# Editing a minibinder against a bacterial DUF104 protein

A phenylalanine at the end of a target strand stood out at this site, surrounded by side chains from a strand and both helices of the starting 68-residue minibinder. The target was a bacterial DUF104 domain-containing protein.

Target sequence: MKLLLTIEDTFVINARGLVVVPAPRIQEVRGPGDLDVELHFPDGQRRKATLTLLFEFLFPAPAIRRWGCMFRSLAKADVPIGTEVWCEESALLSQPSPSDG

Starting binder: GSSLAEAFLLGKVRKEGELRIFASPPGLFTEEEKREAKRILKEFFEEHGEDYEEYEESIEEQLDEFLQ

This is the structural model for those sequences.
């Protein structure tokens, strides 16, 4: 598995989702859609979850396009700051592949 | 219509140290749905004390990426 992001903040949207930041660039991971992930909590516990990757618009506009990343079924308290989000390597698009050497 | 309004995710986030309006459409839309998306965004901006006119060009540009 590969580290996709380390959560620095979370935001509740429309009472339907928990947006997490920072997010990967749209060139780095396959989307939009649901992605199986493993959460690594600051206390060392681990949990399976589904991260939803969404097209997002931001105002003011950012210089670099990133996915909107959110959990549909987790509350803010379920995802402490510092939680790592890990995914399978097959989800990654522009792979900074290690050399085969 | 009201289906777009329910499916459109809207909120505020802090990204890159700045409070920003977040919007995520449910998918590609027609010209009519784009007009409704603009109404939805304007209402959200006004509800949150933001100046929609300041962002109107950015809104047009970003929504146009999702026209069918």
């Amino acid at each position: 598995m590969k580290l996709l992001l380390t959560i620095e903040d979370t935001f509740v949207i429309n009472a339907r989702g928990l947006v997490v930041v920072p997010a990967p660039r749209i060139q780095e991971v396959r989307g939009p859609g649901d992605l199986d992930v493993e959460l690594h909590f600051p206390d060392g516990q681990r949990r399976k979850a589904t991260l939803t990757l969404l097209f997002e618009f931001l105002f003011p506009a950012p210089a670099i396009r990133r996915w909107g990343c959110m959990f549909r079924s987790l509350a803010k308290a379920d995802v402490p700051i510092g939680t790592e989000v890990w995914c399978e390597e097959s989800a990654l698009l522009s792979q900074p592949s290690p050399s085969d050497g | 219509g009201s289906s777009l309004a329910e499916a459109f995710l809207l909120g505020k986030v802090r990204k890159e140290g700045e409070l920003r309006i977040f919007a995520s459409p449910p998918g590609l839309f027609t010209e009519e749905e784009k007009r409704e998306a603009k109404r939805i965004l304007k209402e959200f901006f006004e509800e949150h004390g933001e100046d929609y006119e300041e962002y109107e060009e950015s809104i047009e540009e970003q929504l146009d990426e999702f026209l069918q």

That phenylalanine was target F59. All structures and binding effects here were computed, so treat them as plausible guesses rather than measurements. Each round edited the working design, meaning the best binder so far. Residues belong to the binder unless marked as the target's.

## Round 1: L10P

L10, in a loop, hydrogen-bonded through its backbone to target N14. Set against the starting design, L10P had far inferior predicted binding. No reliable pose emerged, perhaps because proline restricts the backbone and lacks an amide hydrogen.

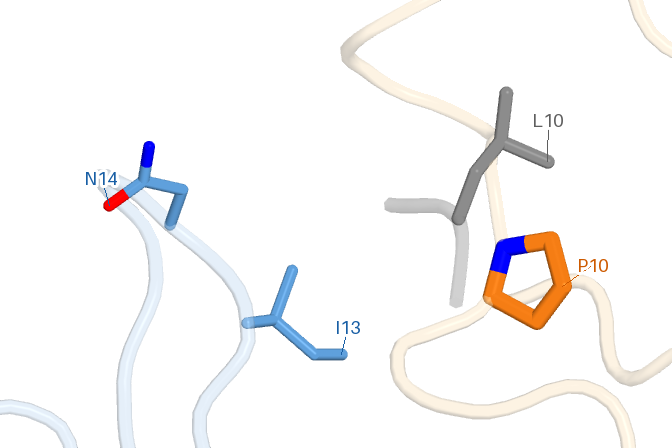
L10P near target I13 and N14, with the old side chain gray, the new one orange and target residues blue. These views use one predicted model apiece and draw its polar contacts as dashes; the text counts only contacts that most of the models share.

## Round 2: V13I and G27H

Loop residue V13 rested on target F11, while G27, in another loop, had no lasting contact. In the modelled complex, the variant bound less favorably. I13 still met target F11 and H27 found no partner, but the binder shifted and lost its bond to target N14. Neither edit could be singled out.

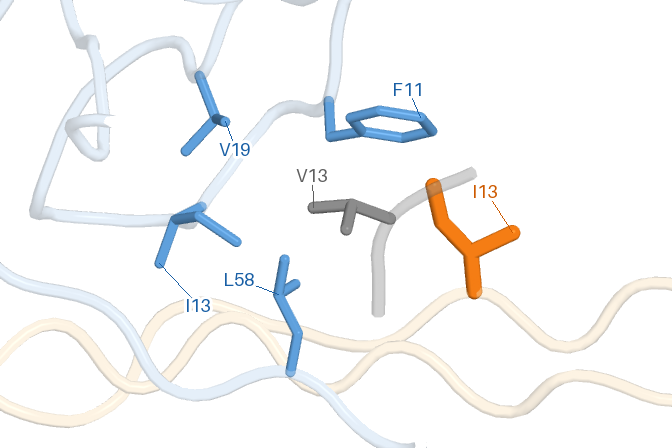
V13I near target F11, I13, V19 and L58.

## Round 3: F22K

F22, on the second strand, nestled among target I13, V19, E56 and L58. F22K was predicted to lose much of its affinity. It had no convincing pose, probably because this largely greasy patch suited a ring better than a charge.

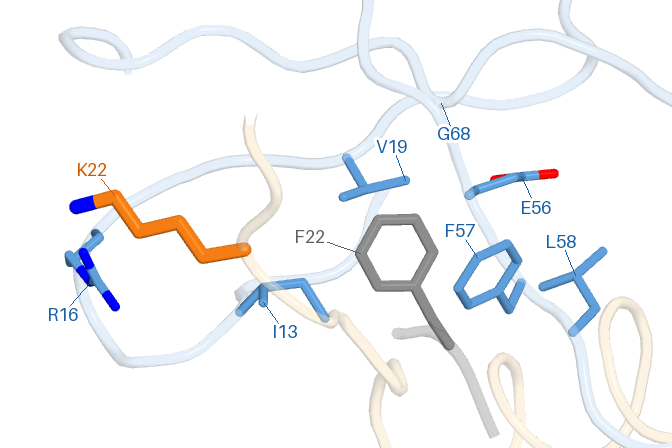
F22K laid onto the earlier pose, near target I13, V19, E56 and L58.

## Round 4: P26E and F66Y

Loop residue P26 had no regular partner, and F66, on the second helix, leaned on target F55 and F57. Compared with the working design, predicted binding was much weaker. The binder could not be placed reliably, leaving the cause unclear.

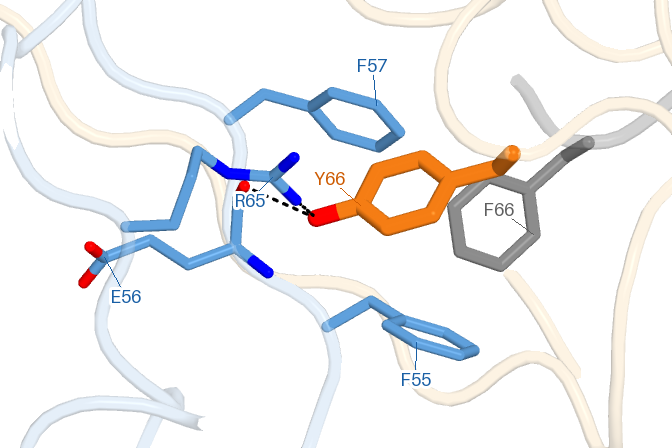
F66Y beside target F55, E56, F57 and R65.

## Round 5: L10F, S58M and E65D

L10 bonded to target N14, while on the second helix S58 touched target F59 and E65 formed a salt bridge with target R65. In simulation, the variant bound far less favorably. With no trustworthy pose, added bulk and a shortened acid both remained suspects.

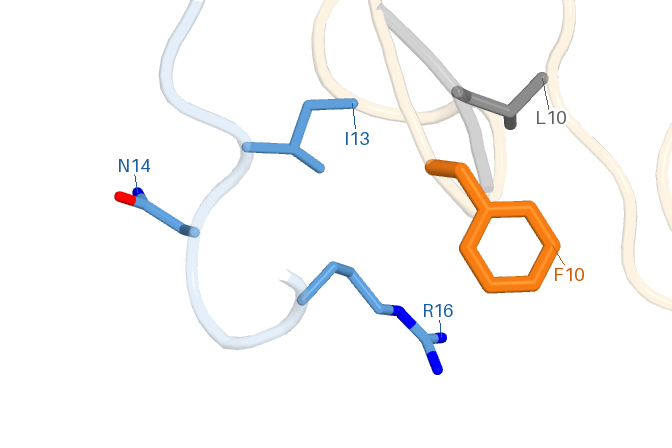
L10F beside target I13, N14 and R16.

## Round 6: L19I, F22Y and P25A

On the second strand, L19 grazed target P60 and F22 occupied the patch around target V19. Just beyond, P25 lay against target F57. The variant was predicted to gain affinity and became the working design.

In a shifted pose, I19 lay against target F59 and paired with its backbone, I21 paired with target F57, and A25 met target F55. Y22 stayed in its patch and hydrogen-bonded to target E56, whose salt bridge passed from K15 to R20. The realigned strand pairing plausibly helped, though no single edit could take credit.

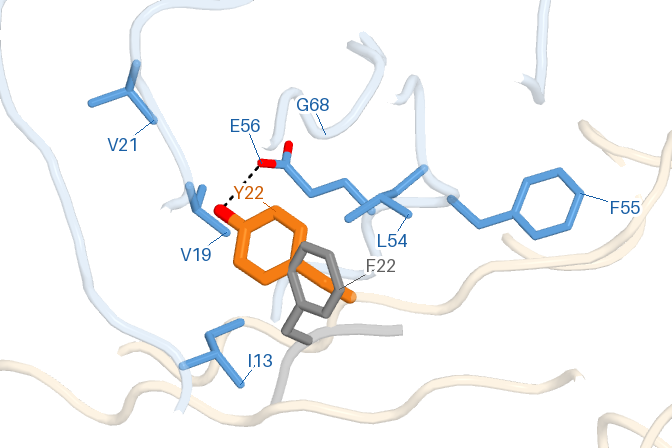
F22Y near target V19, L54 and E56, with the old binder laid onto the new pose.

## Round 7: L10D and S58F

L10 now had no persistent contact, and S58 still touched target F59. Against the new working design, computed binding was far poorer. No dependable pose formed. Aspartate may have unsettled the loop, or phenylalanine may have crowded target F59.

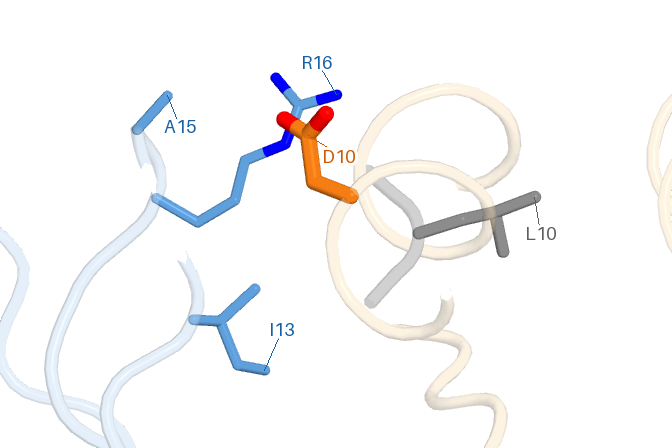
L10D laid onto the earlier pose, near target I13, A15 and R16.

## Round 8: Y22A and Q62R

Y22 filled its patch and bonded to target E56. Q62, on the second helix, touched target F57, F59 and R65 and bonded to the backbone of target L58. The modelled variant bound much less favorably. Its placement was uncertain, as might follow from disturbing two well-connected positions at once.

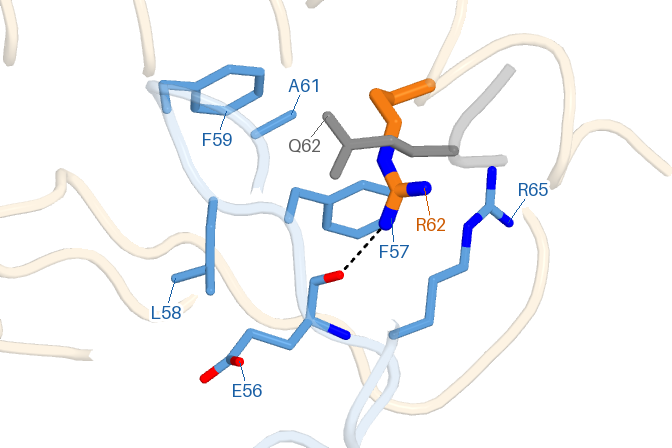
Q62R among target F57, L58, F59 and R65.

## Round 9: V13I

V13 rested on target F11. V13I was expected to keep about the same affinity, so the working design stood. Isoleucine kept that contact and K15 also reached the ring, but the extra carbon apparently added little.

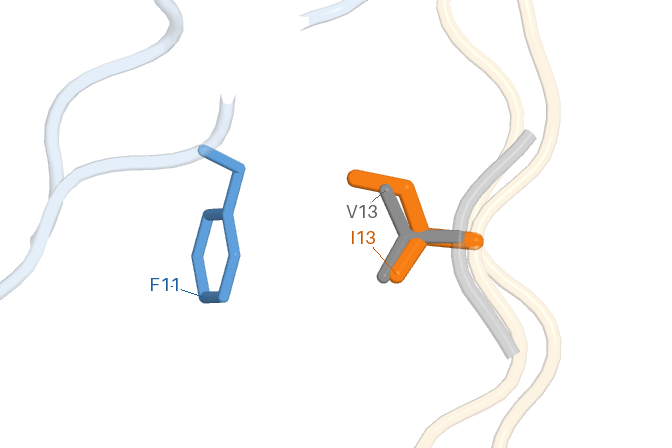
V13I beside target F11.

## Round 10: I19K

I19 held target F59 through both backbone and side chain. Set beside the working design, I19K showed far inferior predicted binding. Lysine only brushed target P60, and I21 slid back to pairing with target F59. Isoleucine, which favors strands, had probably helped hold the newer alignment.

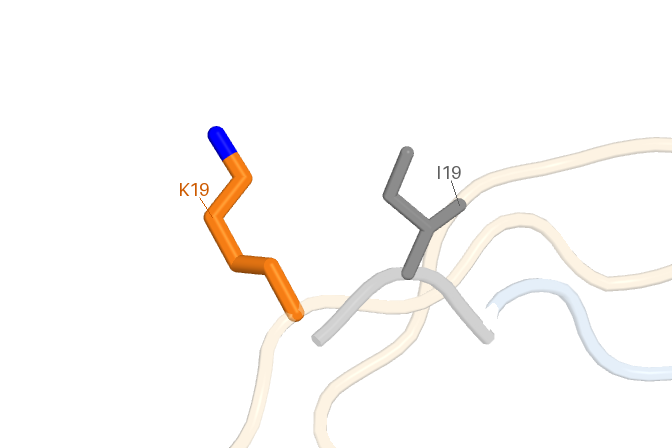
I19K with the old binder laid onto the new pose and no target residue close enough to draw.

## Round 11: G17L and F45Y

Loop residue G17 skimmed target F59 and P60, while F45, on the first helix, pressed against target F59. In the simulated complex, binding was far less favorable. Both new residues only skimmed that target pair, and the shifted binder lost I19's packing against target F59. Extra bulk at either position may have been responsible.

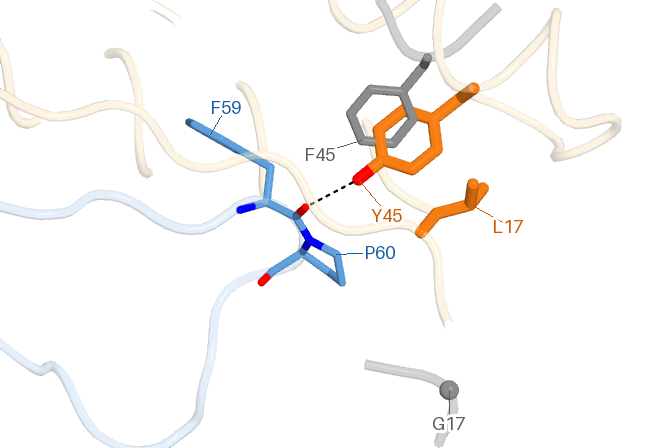
F45Y and G17L near target F59 and P60, with the old binder laid onto the new pose.

## Round 12: I19W

I19, still paired with target F59, became tryptophan. The variant was predicted to lose affinity. W19 met target F11 instead, and the binder moved, breaking I21's pairing with target F57. Hydrophobicity alone seemed insufficient here.

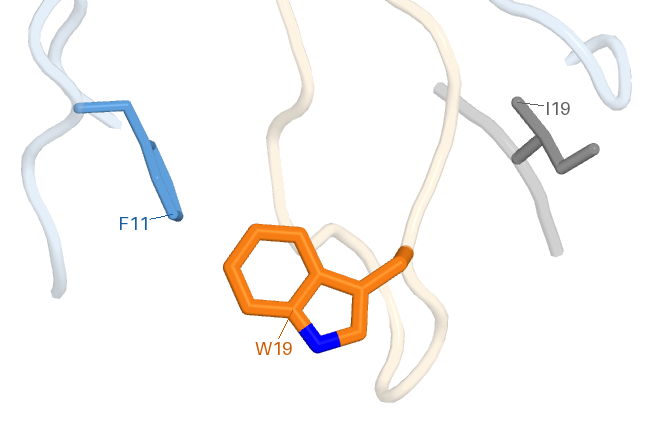
I19W near target F11, with the old binder laid onto the new pose.

## Round 13: S3P and F66Y

S3, near the N-terminus, had no stable contact, while F66 sat among target I26, F55, F57, R65 and W67. Predicted binding was superior to the working design's, and both edits were carried forward.

Y66 kept those neighbors and added hydrogen bonds to target R65 and the backbone of target E56. P3 found no partner, making the hydroxyl the likelier cause, though it was not tested alone. Round 4 had included F66Y too, but with P26E and on the starting design.

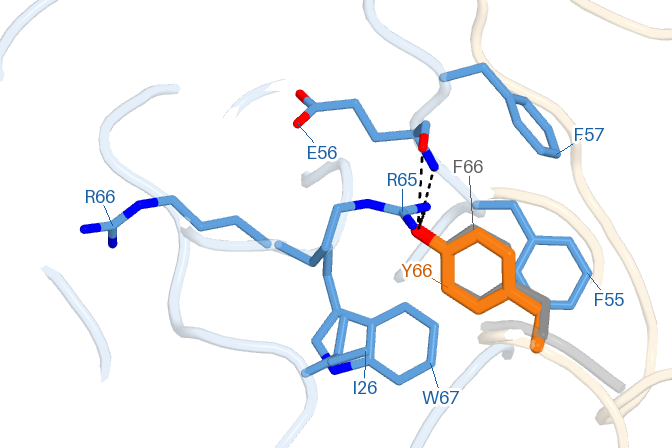
F66Y among target I26, F55, E56, F57, R65 and W67.

## Round 14: G27H

G27 lay just within reach of target P32 and F55. In simulation, G27H bound far less favorably. Histidine merely grazed target F55, and E65 lost contact with target R65. Those small changes hardly explained the drop, so the loop may have needed glycine's flexibility.

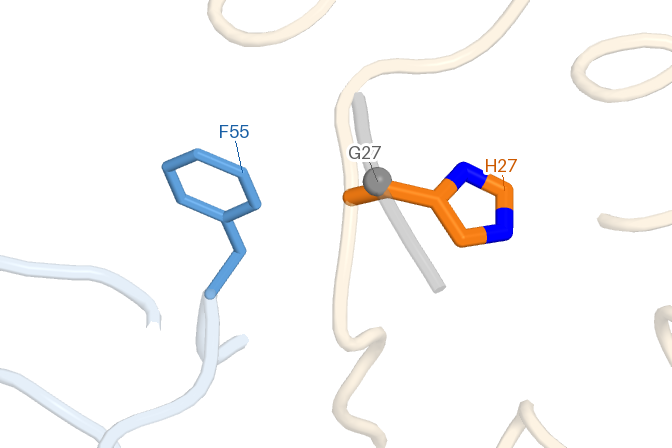
G27H near target F55, with the old binder laid onto the new pose.

## Round 15: P26E and F29L

In the same loop, P26 brushed target P32 and F29 rested on target F55. The variant was expected to lose affinity. E26 reached target L54 and formed a salt bridge with target R72, while L29 only grazed target F57. The pose shifted, costing I19 its hold on target F59 and R20 its bridge to target E56, which probably outweighed the gains.

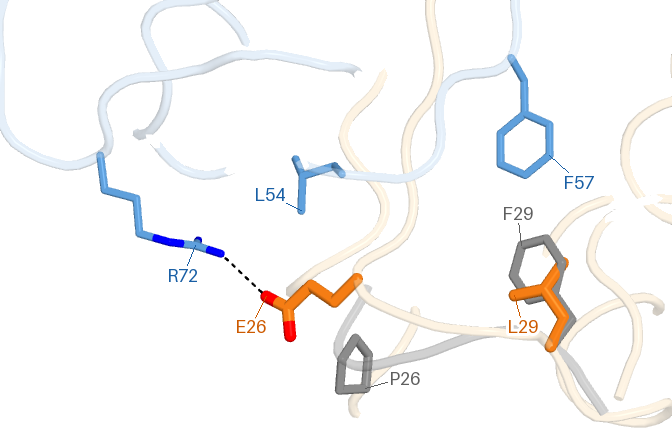
P26E and F29L near target L54, F57 and R72, with the old binder laid onto the new pose.

## Round 16: Y66L

Y66 sat among the target's aromatic rings and bonded to target E56 and R65. Against the working design, Y66L had much poorer computed binding. Leucine retained only target F57, and A25 and F29 let go of target F55. It presumably lacked the reach for this pocket, and it had no hydroxyl to offer.

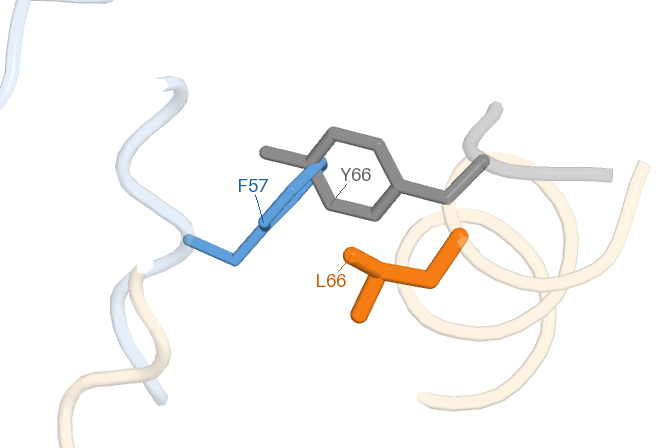
Y66L near target F57, with the old binder laid onto the new pose.

## Round 17: K12V and I19L

Loop residue K12 lay against target F11, and I19 paired with target F59. The modelled variant bound less favorably. V12 had no consistent contact, while L19 lost the backbone bond and scarcely reached target F59. This fit a preference for isoleucine, although K12V may have contributed.

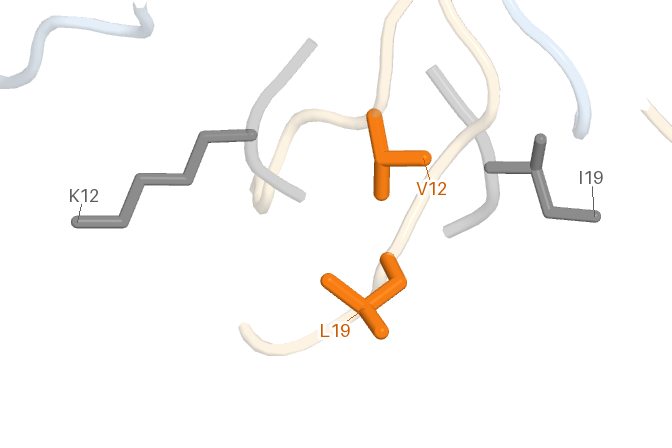
I19L and K12V with the old binder laid onto the new pose and no target residue close enough to draw.

## Round 18: F29L

F29 rested on target F55. F29L alone was predicted to gain affinity, and it was kept. Leucine preserved that contact, and E6 gained a salt bridge to target R72. The smaller side chain may have let the binder settle better. The result also implicated P26E in round 15's loss.

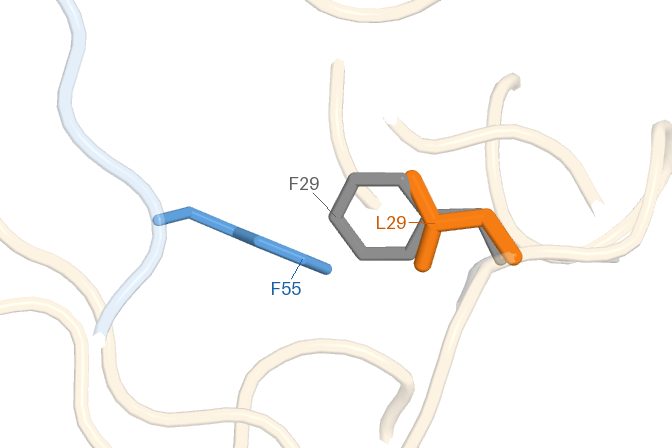
F29L beside target F55.

## What this target wanted

The best design overall carried S3P, L19I, F22Y, P25A, F29L and F66Y. Its predicted binding was far better than the start's, with a confidently modelled interface.

Final binder: GSPLAEAFLLGKVRKEGEIRIYASAPGLLTEEEKREAKRILKEFFEEHGEDYEEYEESIEEQLDEYLQ

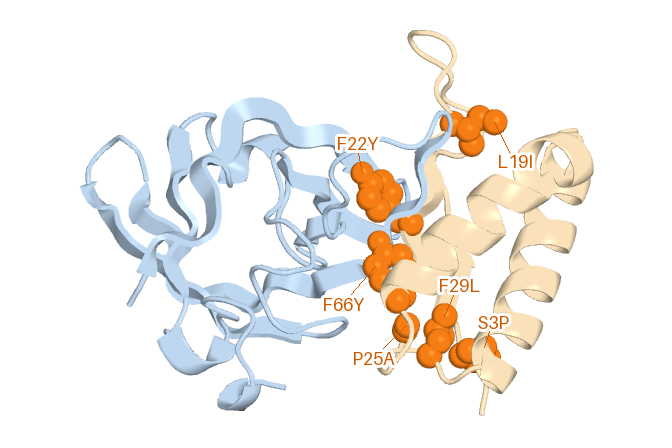
The final complex, with the target pale blue, the binder pale orange and side chains that differ from the start as orange spheres.

The predictions favored a binder strand whose positions 19, 21 and 23 paired with the backbones of target F59, F57 and F55. Hydrophobic side chains covered those rings: I19, F45, Y55 and I59 at target F59; I21, L41 and L63 at target F57; and A25 and L29 at target F55. Q62 spanned target F57 and F59, while E6 and R20 supplied salt bridges.

Isoleucine fared best at 19, and leucine beat phenylalanine at 29. At 22 and 66, the favored designs had tyrosine, combining ring packing with a hydrogen bond to target E56.

The predictions disfavored losing either ring, putting lysine or tryptophan at 19, or putting histidine in place of G27. Every variant that replaced L10 also fared badly, though only proline was tested alone. Glutamate at 26 was best avoided too, since its new salt bridge came with a loss of strand pairing.